Researcher: The site on this Peptidase M41 domain-containing protein from Enterobacteriaceae mixes greasy helix faces with a loop offering backbone hydrogen bonds. How can a minibinder cover the first while satisfying the second?

The target sequence is: MLDSLREIVFSVAKHEVGHWLAWHCYGGSSSGIEVKIISISGRHTGAFLPDMEWEVSTLDDACKYLKARLLCLHAGIYAESFLGNIYDAERIVREFNHLGAAASDFHRSIELAWAYCNLTGRSDQYSAVCSEIDQEATRLVADNFEFIKHAAKAISDMAVYEGQIIKLPDYELQSMYEKFKRQR

The starting binder is: MIKFNIDDPDDLTPEELEEGIKNNEEAVKFLQEELKKSKNPIQIQFLRQFLYFVTPLLKKHKEKAQ

Computed backbone of the complex, before any changes:
């Protein structure tokens, strides 16, 4: 009963922790993560709450910002789809799609990837540029998966009832991540 | 389930490498089939990009296995 709810919330939470991890590692700040339990049987929403007030005054700043955004957008589905040693390609294609659960991430990533290619002078290398983003995001998730699981479990362990809003603030996520970095 | 492995082939045992090749071959085939089926231009763009990411992983693993 609660185990079923917590498994669903755990999956949603991994997605949001993936967003947080990539954003944080690439210089972004945030208010943390929220997960709302809409229905005990299945539907939940998660939100990573980034601060979008980056100082972007040069072309180099814009490229760094766009790269951080792209890594963040991809890391969500990768964190949800990593199984400890391999990735679930079917889940990625199903959910990171115009009709999937990660449709918002998907649409934003496509738009921003073209902008990133243009600003970096690589508009004729779209697939290669995006492959580099995928490589970085999948490696980041895989290398930090124990942290992702730990943070996601902290969120899912709080899941009890329909209508609940679960929050994990940025300072707690940072503390968890620093601890795991020291322990490897 | 269709899976793919991102590990460096130099870090894999022969058994892990064989399993990784099998998984990555299935993933490439799956992505190719999804690309054939899709009519959405944005999804097609993503499938091409993702295939471009996964295909070299398979190639590197196969080269190590030789």
């Amino acid at each position: 009963m609660l185990d079923s709810l917590r498994e669903i919330v755990f999956s949603v939470a991994k997605h949001e922790v993936g967003h947080w991890l990539a954003w944080h590692c690439y210089g972004g700040s945030s208010s943390g993560i929220e997960v709302k339990i809409i229905s005990i049987s299945g539907r939940h929403t998660g939100a990573f709450l980034p601060d979008m007030e980056w100082e972007v005054s040069t072309l180099d700043d814009a490229c760094k910002y766009l790269k951080a955004r792209l890594l963040c957008l991809h890391a969500g589905i990768y964190a949800e789809s990593f199984l400890g040693n391999i990735y679930d390609a079917e889940r990625i294609v199903r959910e990171f799609n115009h009709l999937g659960a990660a449709a918002s991430d998907f649409h934003r990533s496509i738009e921003l990837a073209w902008a990133y290619c243009n600003l970096t002078g690589r508009s004729d290398q779209y697939s290669a540029v995006c492959s580099e983003i995928d490589q970085e995001a999948t490696r980041l998730v895989a290398d930090n998966f124990e942290f992702i699981k730990h943070a996601a479990k902290a969120i899912s362990d709080m899941a009890v009832y329909e209508g609940q809003i679960i929050k994990l603030p940025d300072y707690e996520l940072q503390s968890m991540y620093e601890k795991f970095k020291r322990q490897r | 389930m269709i899976k793919f492995n991102i590990d460096d082939p130099d870090d894999l045992t022969p058994e892990e490498l064989e399993e990784g090749i099998k998984n990555n071959e299935e993933a490439v085939k799956f992505l190719q089939e999804e690309l054939k089926k899709s009519k959405n231009p944005i999804q097609i763009q993503f499938l091409r990009q993702f295939l471009y990411f996964v295909t070299p992983l398979l190639k590197k693993h196969k080269e190590k296995a030789q």

Modeller: All the structures and binding outcomes here are computed, and none is measured. The binder has 66 residues, so any higher number belongs to the target. Its N-terminal loop pairs with the target's backbone at Y87 and A89, while its second helix lies across residues including I92, F106 and Y126.

Researcher: Does the first trial, I2P with Q43V, give better affinity than the start?

Modeller: No, predicted affinity is poorer. Proline at loop position 2 keeps the backbone pairing with A89, but loses packing there and, lacking an amide hydrogen, the hydrogen bond to E90. In the second helix, V43 rests on H98 where glutamine met N97. Either swap could be responsible.

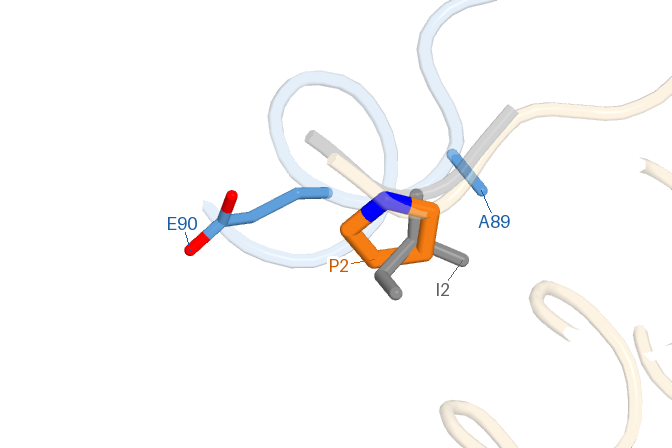
I2P beside target A89 and E90, with the old side chain gray, the new one orange and target residues blue. Here and below, any dashes link polar atoms that lie close in one sampled model; the text goes by what most predictions agree on, which may be fewer bonds.

Researcher: Does Q43V with Q45E make it bind better?

Modeller: No, it is predicted to bind worse. V43 reaches both N97 and H98, but E45, on the same helix, loses glutamine's contact with W114 and hydrogen bond to Y126. Binder N40 also leaves H98. These losses may outweigh the added packing.

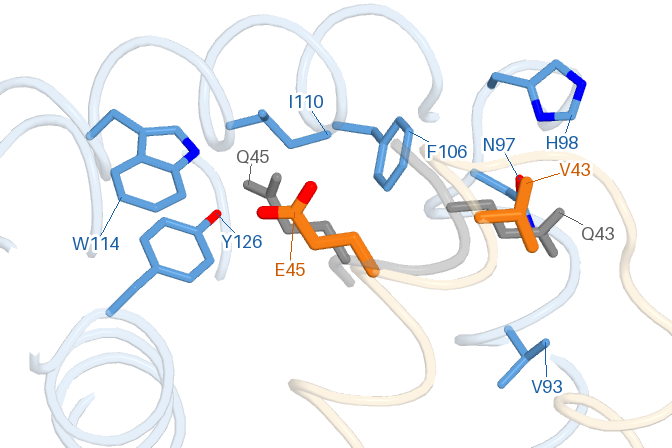
Q43V and Q45E with target N97, H98, W114 and Y126.

Researcher: Characterise the outcome of F4L with E34W.

Modeller: Severely impaired binding, as modelled. In the loop, F4 covers Y87, A89 and I92, whereas leucine holds only Y87. W34 in the first helix gains V93 and R94, but binder F30 loses A89 and V93. The smaller leucine may underfill its site, or the bulky tryptophan may displace F30.

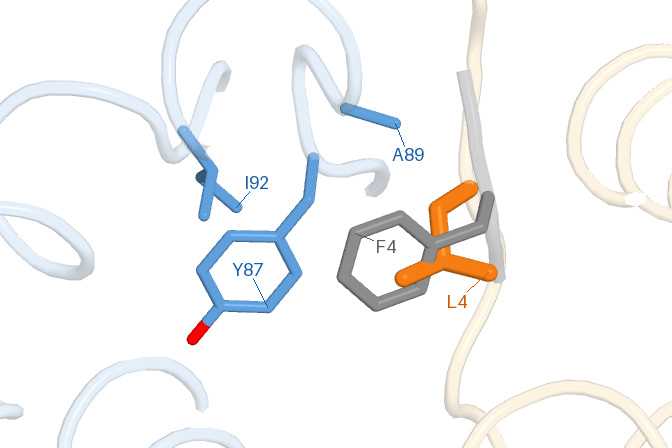
F4L against target Y87, A89 and I92.

Researcher: Would N23F with F50Y bind weaker than the running best, or stronger?

Modeller: Much weaker, the model suggests. F23 in the first helix settles on I86, which asparagine only grazes, and Y50 in the second keeps phenylalanine's contacts with Y78 and I92. The contacts don't explain the drop, though burying tyrosine's hydroxyl could be costly.

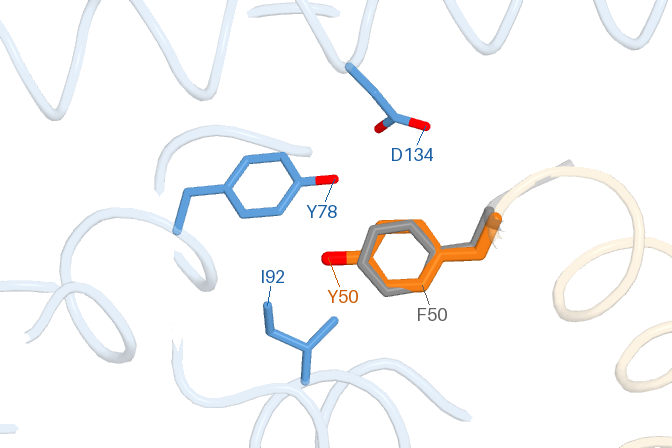
F50Y near target Y78, I92 and D134.

Researcher: Does K3V with F4Q improve affinity?

Modeller: No, predicted affinity is far poorer, with no reliable placement of the binder. In the running best, K3 lies on I86 beside the F4 ring. Polar glutamine is plausibly a poor substitute against Y87 and I92, though valine's share is unknown.

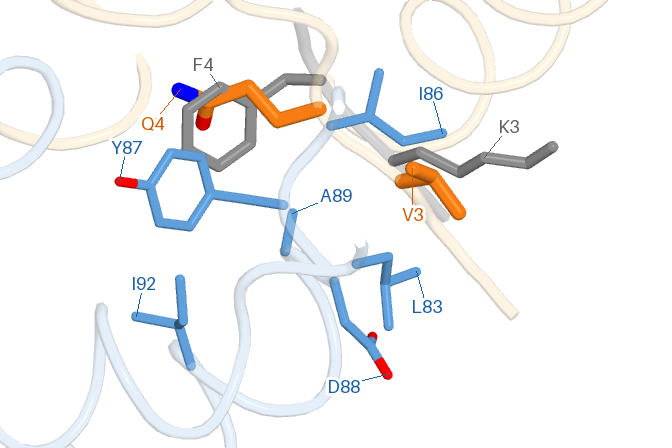
K3V and F4Q by target I86, Y87, A89 and I92.

Researcher: Does F30A with Q45Y help it bind?

Modeller: No, predicted binding falls sharply and the docking becomes uncertain. F30 spans A89, E90 and V93 from the first helix, a reach alanine lacks. Tyrosine at 45 might also crowd W114 and Y126.

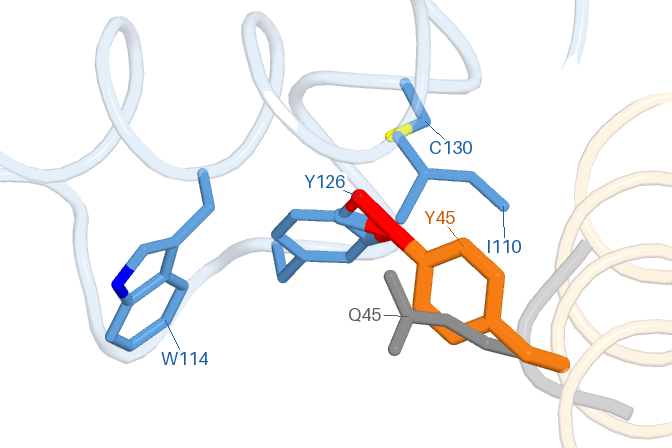
Q45Y among target I110, W114, Y126 and C130.

Researcher: What is the outcome of F46L with Q49M?

Modeller: Heavily impaired binding in the prediction, without a trustworthy arrangement. Both sit in the second helix, where F46 meets aromatic F96 and F106, and Q49 touches C130 and hydrogen-bonds to D134. Leucine offers less surface and methionine cannot donate that bond, so either may contribute.

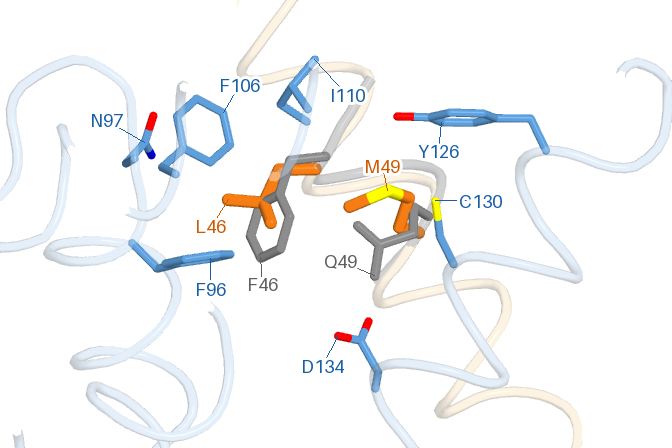
F46L and Q49M with target F96, F106, C130 and D134.

Researcher: Would I2P with N40D be weaker or stronger?

Modeller: Stronger, most likely, so both swaps enter the running best. P2 again keeps its backbone bond to A89 and loses the one to E90. In the loop before the second helix, D40 hydrogen-bonds to H98, which asparagine merely leans on. A carboxylate suits histidine, and since I2P also appears in a weaker design, N40D is the likelier contributor, though it is not isolated.

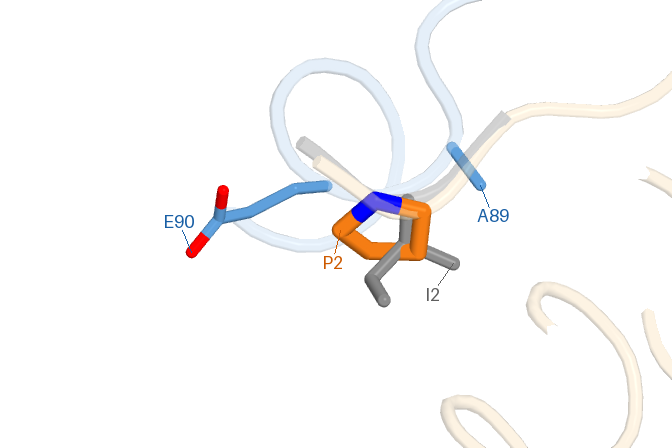
I2P next to target A89 and E90.

Researcher: Does I42M with Q45M beat this new running best on affinity?

Modeller: No, computed affinity is about equal, so neither stays. Near the start of the second helix, M42 adds H107 and I110 to isoleucine's contact with F106. M45 trades the Y126 hydrogen bond for packing on I110, W114 and Y126. Extra greasy contact may just offset the lost bond and the cost of ordering flexible chains.

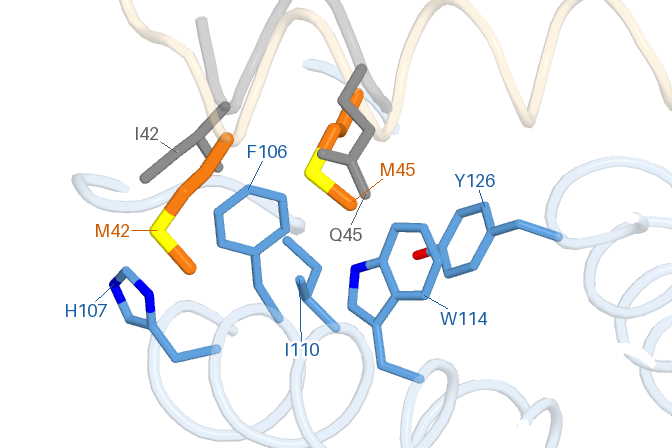
I42M and Q45M with target F106, H107, I110, W114 and Y126.

Researcher: Does I6E with Q49E raise binding?

Modeller: No, it is predicted to bind far worse, with no dependable fit. Loop residue I6 nestles against Y87, T138 and R139, and Q49 against C130. Glutamate at 6 could put a charge into a packed spot, while at 49 it might repel D134.

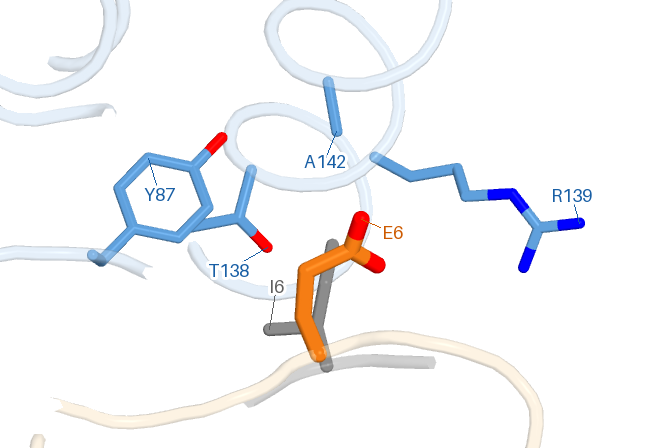
I6E near target Y87, T138, R139 and A142.

Researcher: Characterise the outcome of N23D with Q45E.

Modeller: Unchanged binding, by prediction, and the running best stands. Position 23 only brushes I86 either way. E45 gives up the hydrogen bond to Y126, suggesting that this bond matters little here.

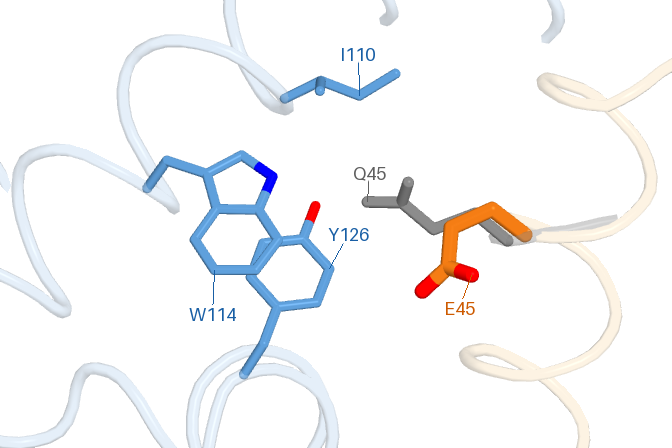
Q45E beside target I110, W114 and Y126.

Researcher: Would F50L with F53R be weaker or stronger?

Modeller: Far weaker, most likely, and the model cannot settle on a complex. F50 sits on I92, while F53, a helical turn later, lies across S131, D134, Q135 and T138. Those neighbours are polar, but may offer a shelf better suited to a ring than to arginine. Shrinking F50 could hurt too.

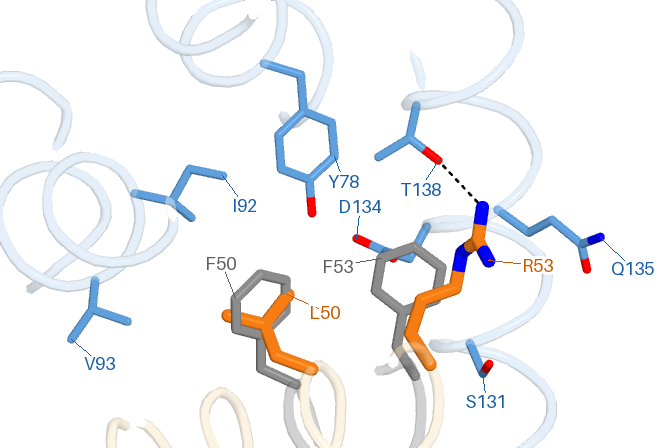
F50L and F53R with target Y78, I92, S131, D134, Q135 and T138.

Researcher: Does N23I with F53N give better affinity?

Modeller: No, expected affinity is far poorer, and the binder's position is again unclear. Asparagine at 53 is too short to cover the same shelf. Since N23 hardly meets I86, losing the ring seems the likelier cause, although isoleucine could disturb the first helix.

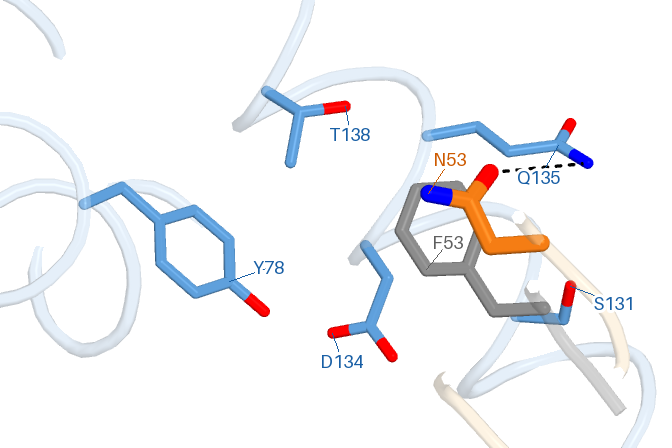
F53N by target S131, D134, Q135 and T138.

Researcher: Does D8P with F30Y make it bind better?

Modeller: Yes, predicted binding goes up, and both swaps are carried forward. Y30 keeps the ring on A89, E90 and V93. P8 drops aspartate's faint contact with R139, and nearby binder N5 gains a hydrogen bond to the backbone of N85. Proline may steady the loop, or the hydroxyl may suit the polar edge by E90, but their effects are not separated.

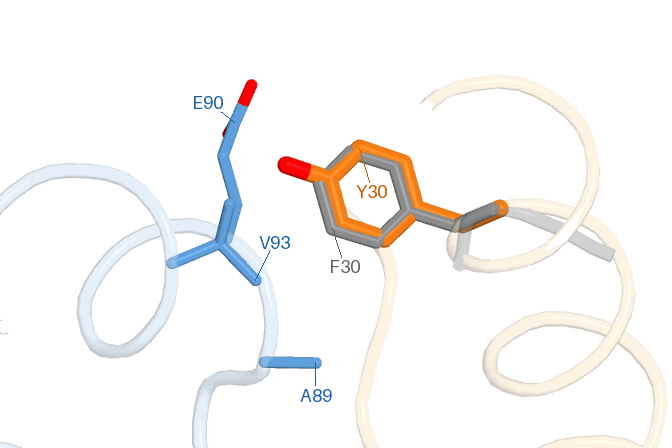
F30Y against target A89, E90 and V93.

Researcher: What is the outcome of Q43V with T55S on that design?

Modeller: Essentially unchanged binding in the model, so neither is kept. Position 43 shifts from grazing V93 and N97 to grazing H98. Position 55, further along the helix, makes no lasting target contact with either side chain, so little seems at stake.

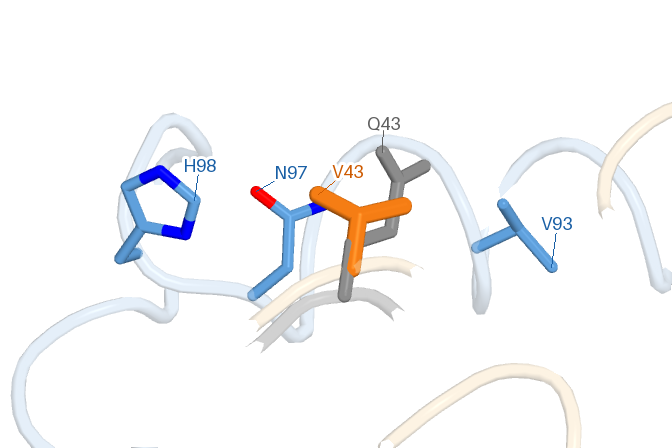
Q43V near target V93, N97 and H98.

Researcher: Would Q45E with Q49L be weaker or stronger?

Modeller: Probably neither; the prediction is roughly equal, and the running best holds. Position 45 is marginal before and after. L49 adds Y126 and S127 to the C130 contact, while binder F50 loses Y78. Position 49 apparently need not be polar in this design.

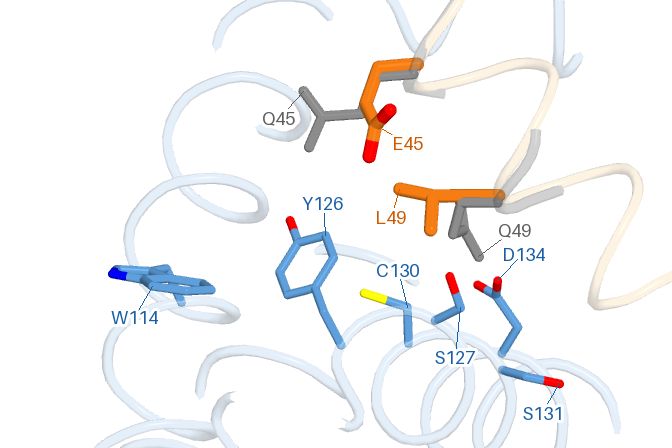
Q45E and Q49L with target W114, Y126, S127, C130 and D134.

Researcher: Which design is best overall?

Modeller: The one carrying I2P, D8P, F30Y and N40D. It is predicted to bind better than the start, with a confidently modelled interface.

Its sequence is: MPKFNIDPPDDLTPEELEEGIKNNEEAVKYLQEELKKSKDPIQIQFLRQFLYFVTPLLKKHKEKAQ

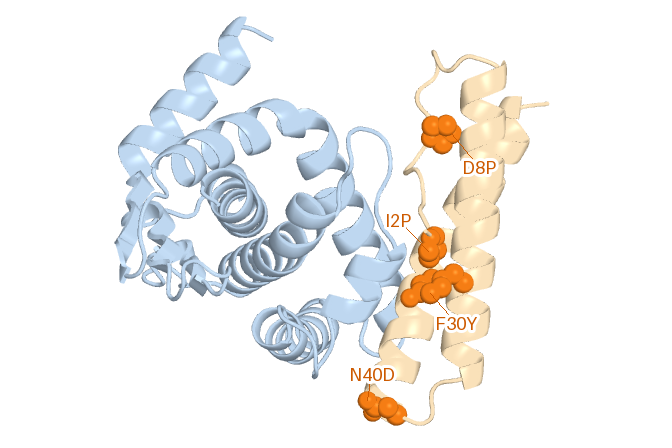
The final complex, with the target pale blue, the binder pale orange and side chains changed from the start as orange spheres.

Researcher: What does this target want from a binder?

Modeller: The predictions favor an N-terminal loop whose backbone bonds to target N85, Y87 and A89 through N5's partner contact and positions 4 and 2, with F4 and I6 packed against Y87. They favor rings across the helical surface: binder Y30 on V93, F46 on F96 and F106, F50 on Y78 and I92, and F53 between S131 and T138. Aspartate at 40 appears to suit H98, and prolines fit at 2 and 8.

Binder positions 42, 43, 45 and 55 look more forgiving, and extra packing at 42, 45 or 49 brings no predicted gain. Because the swaps come in pairs, individual blame remains an inference. Still, the predictions argue against shrinking the interface rings or replacing them with polar chains, against tyrosine at 50, and against glutamate at 6 or 49.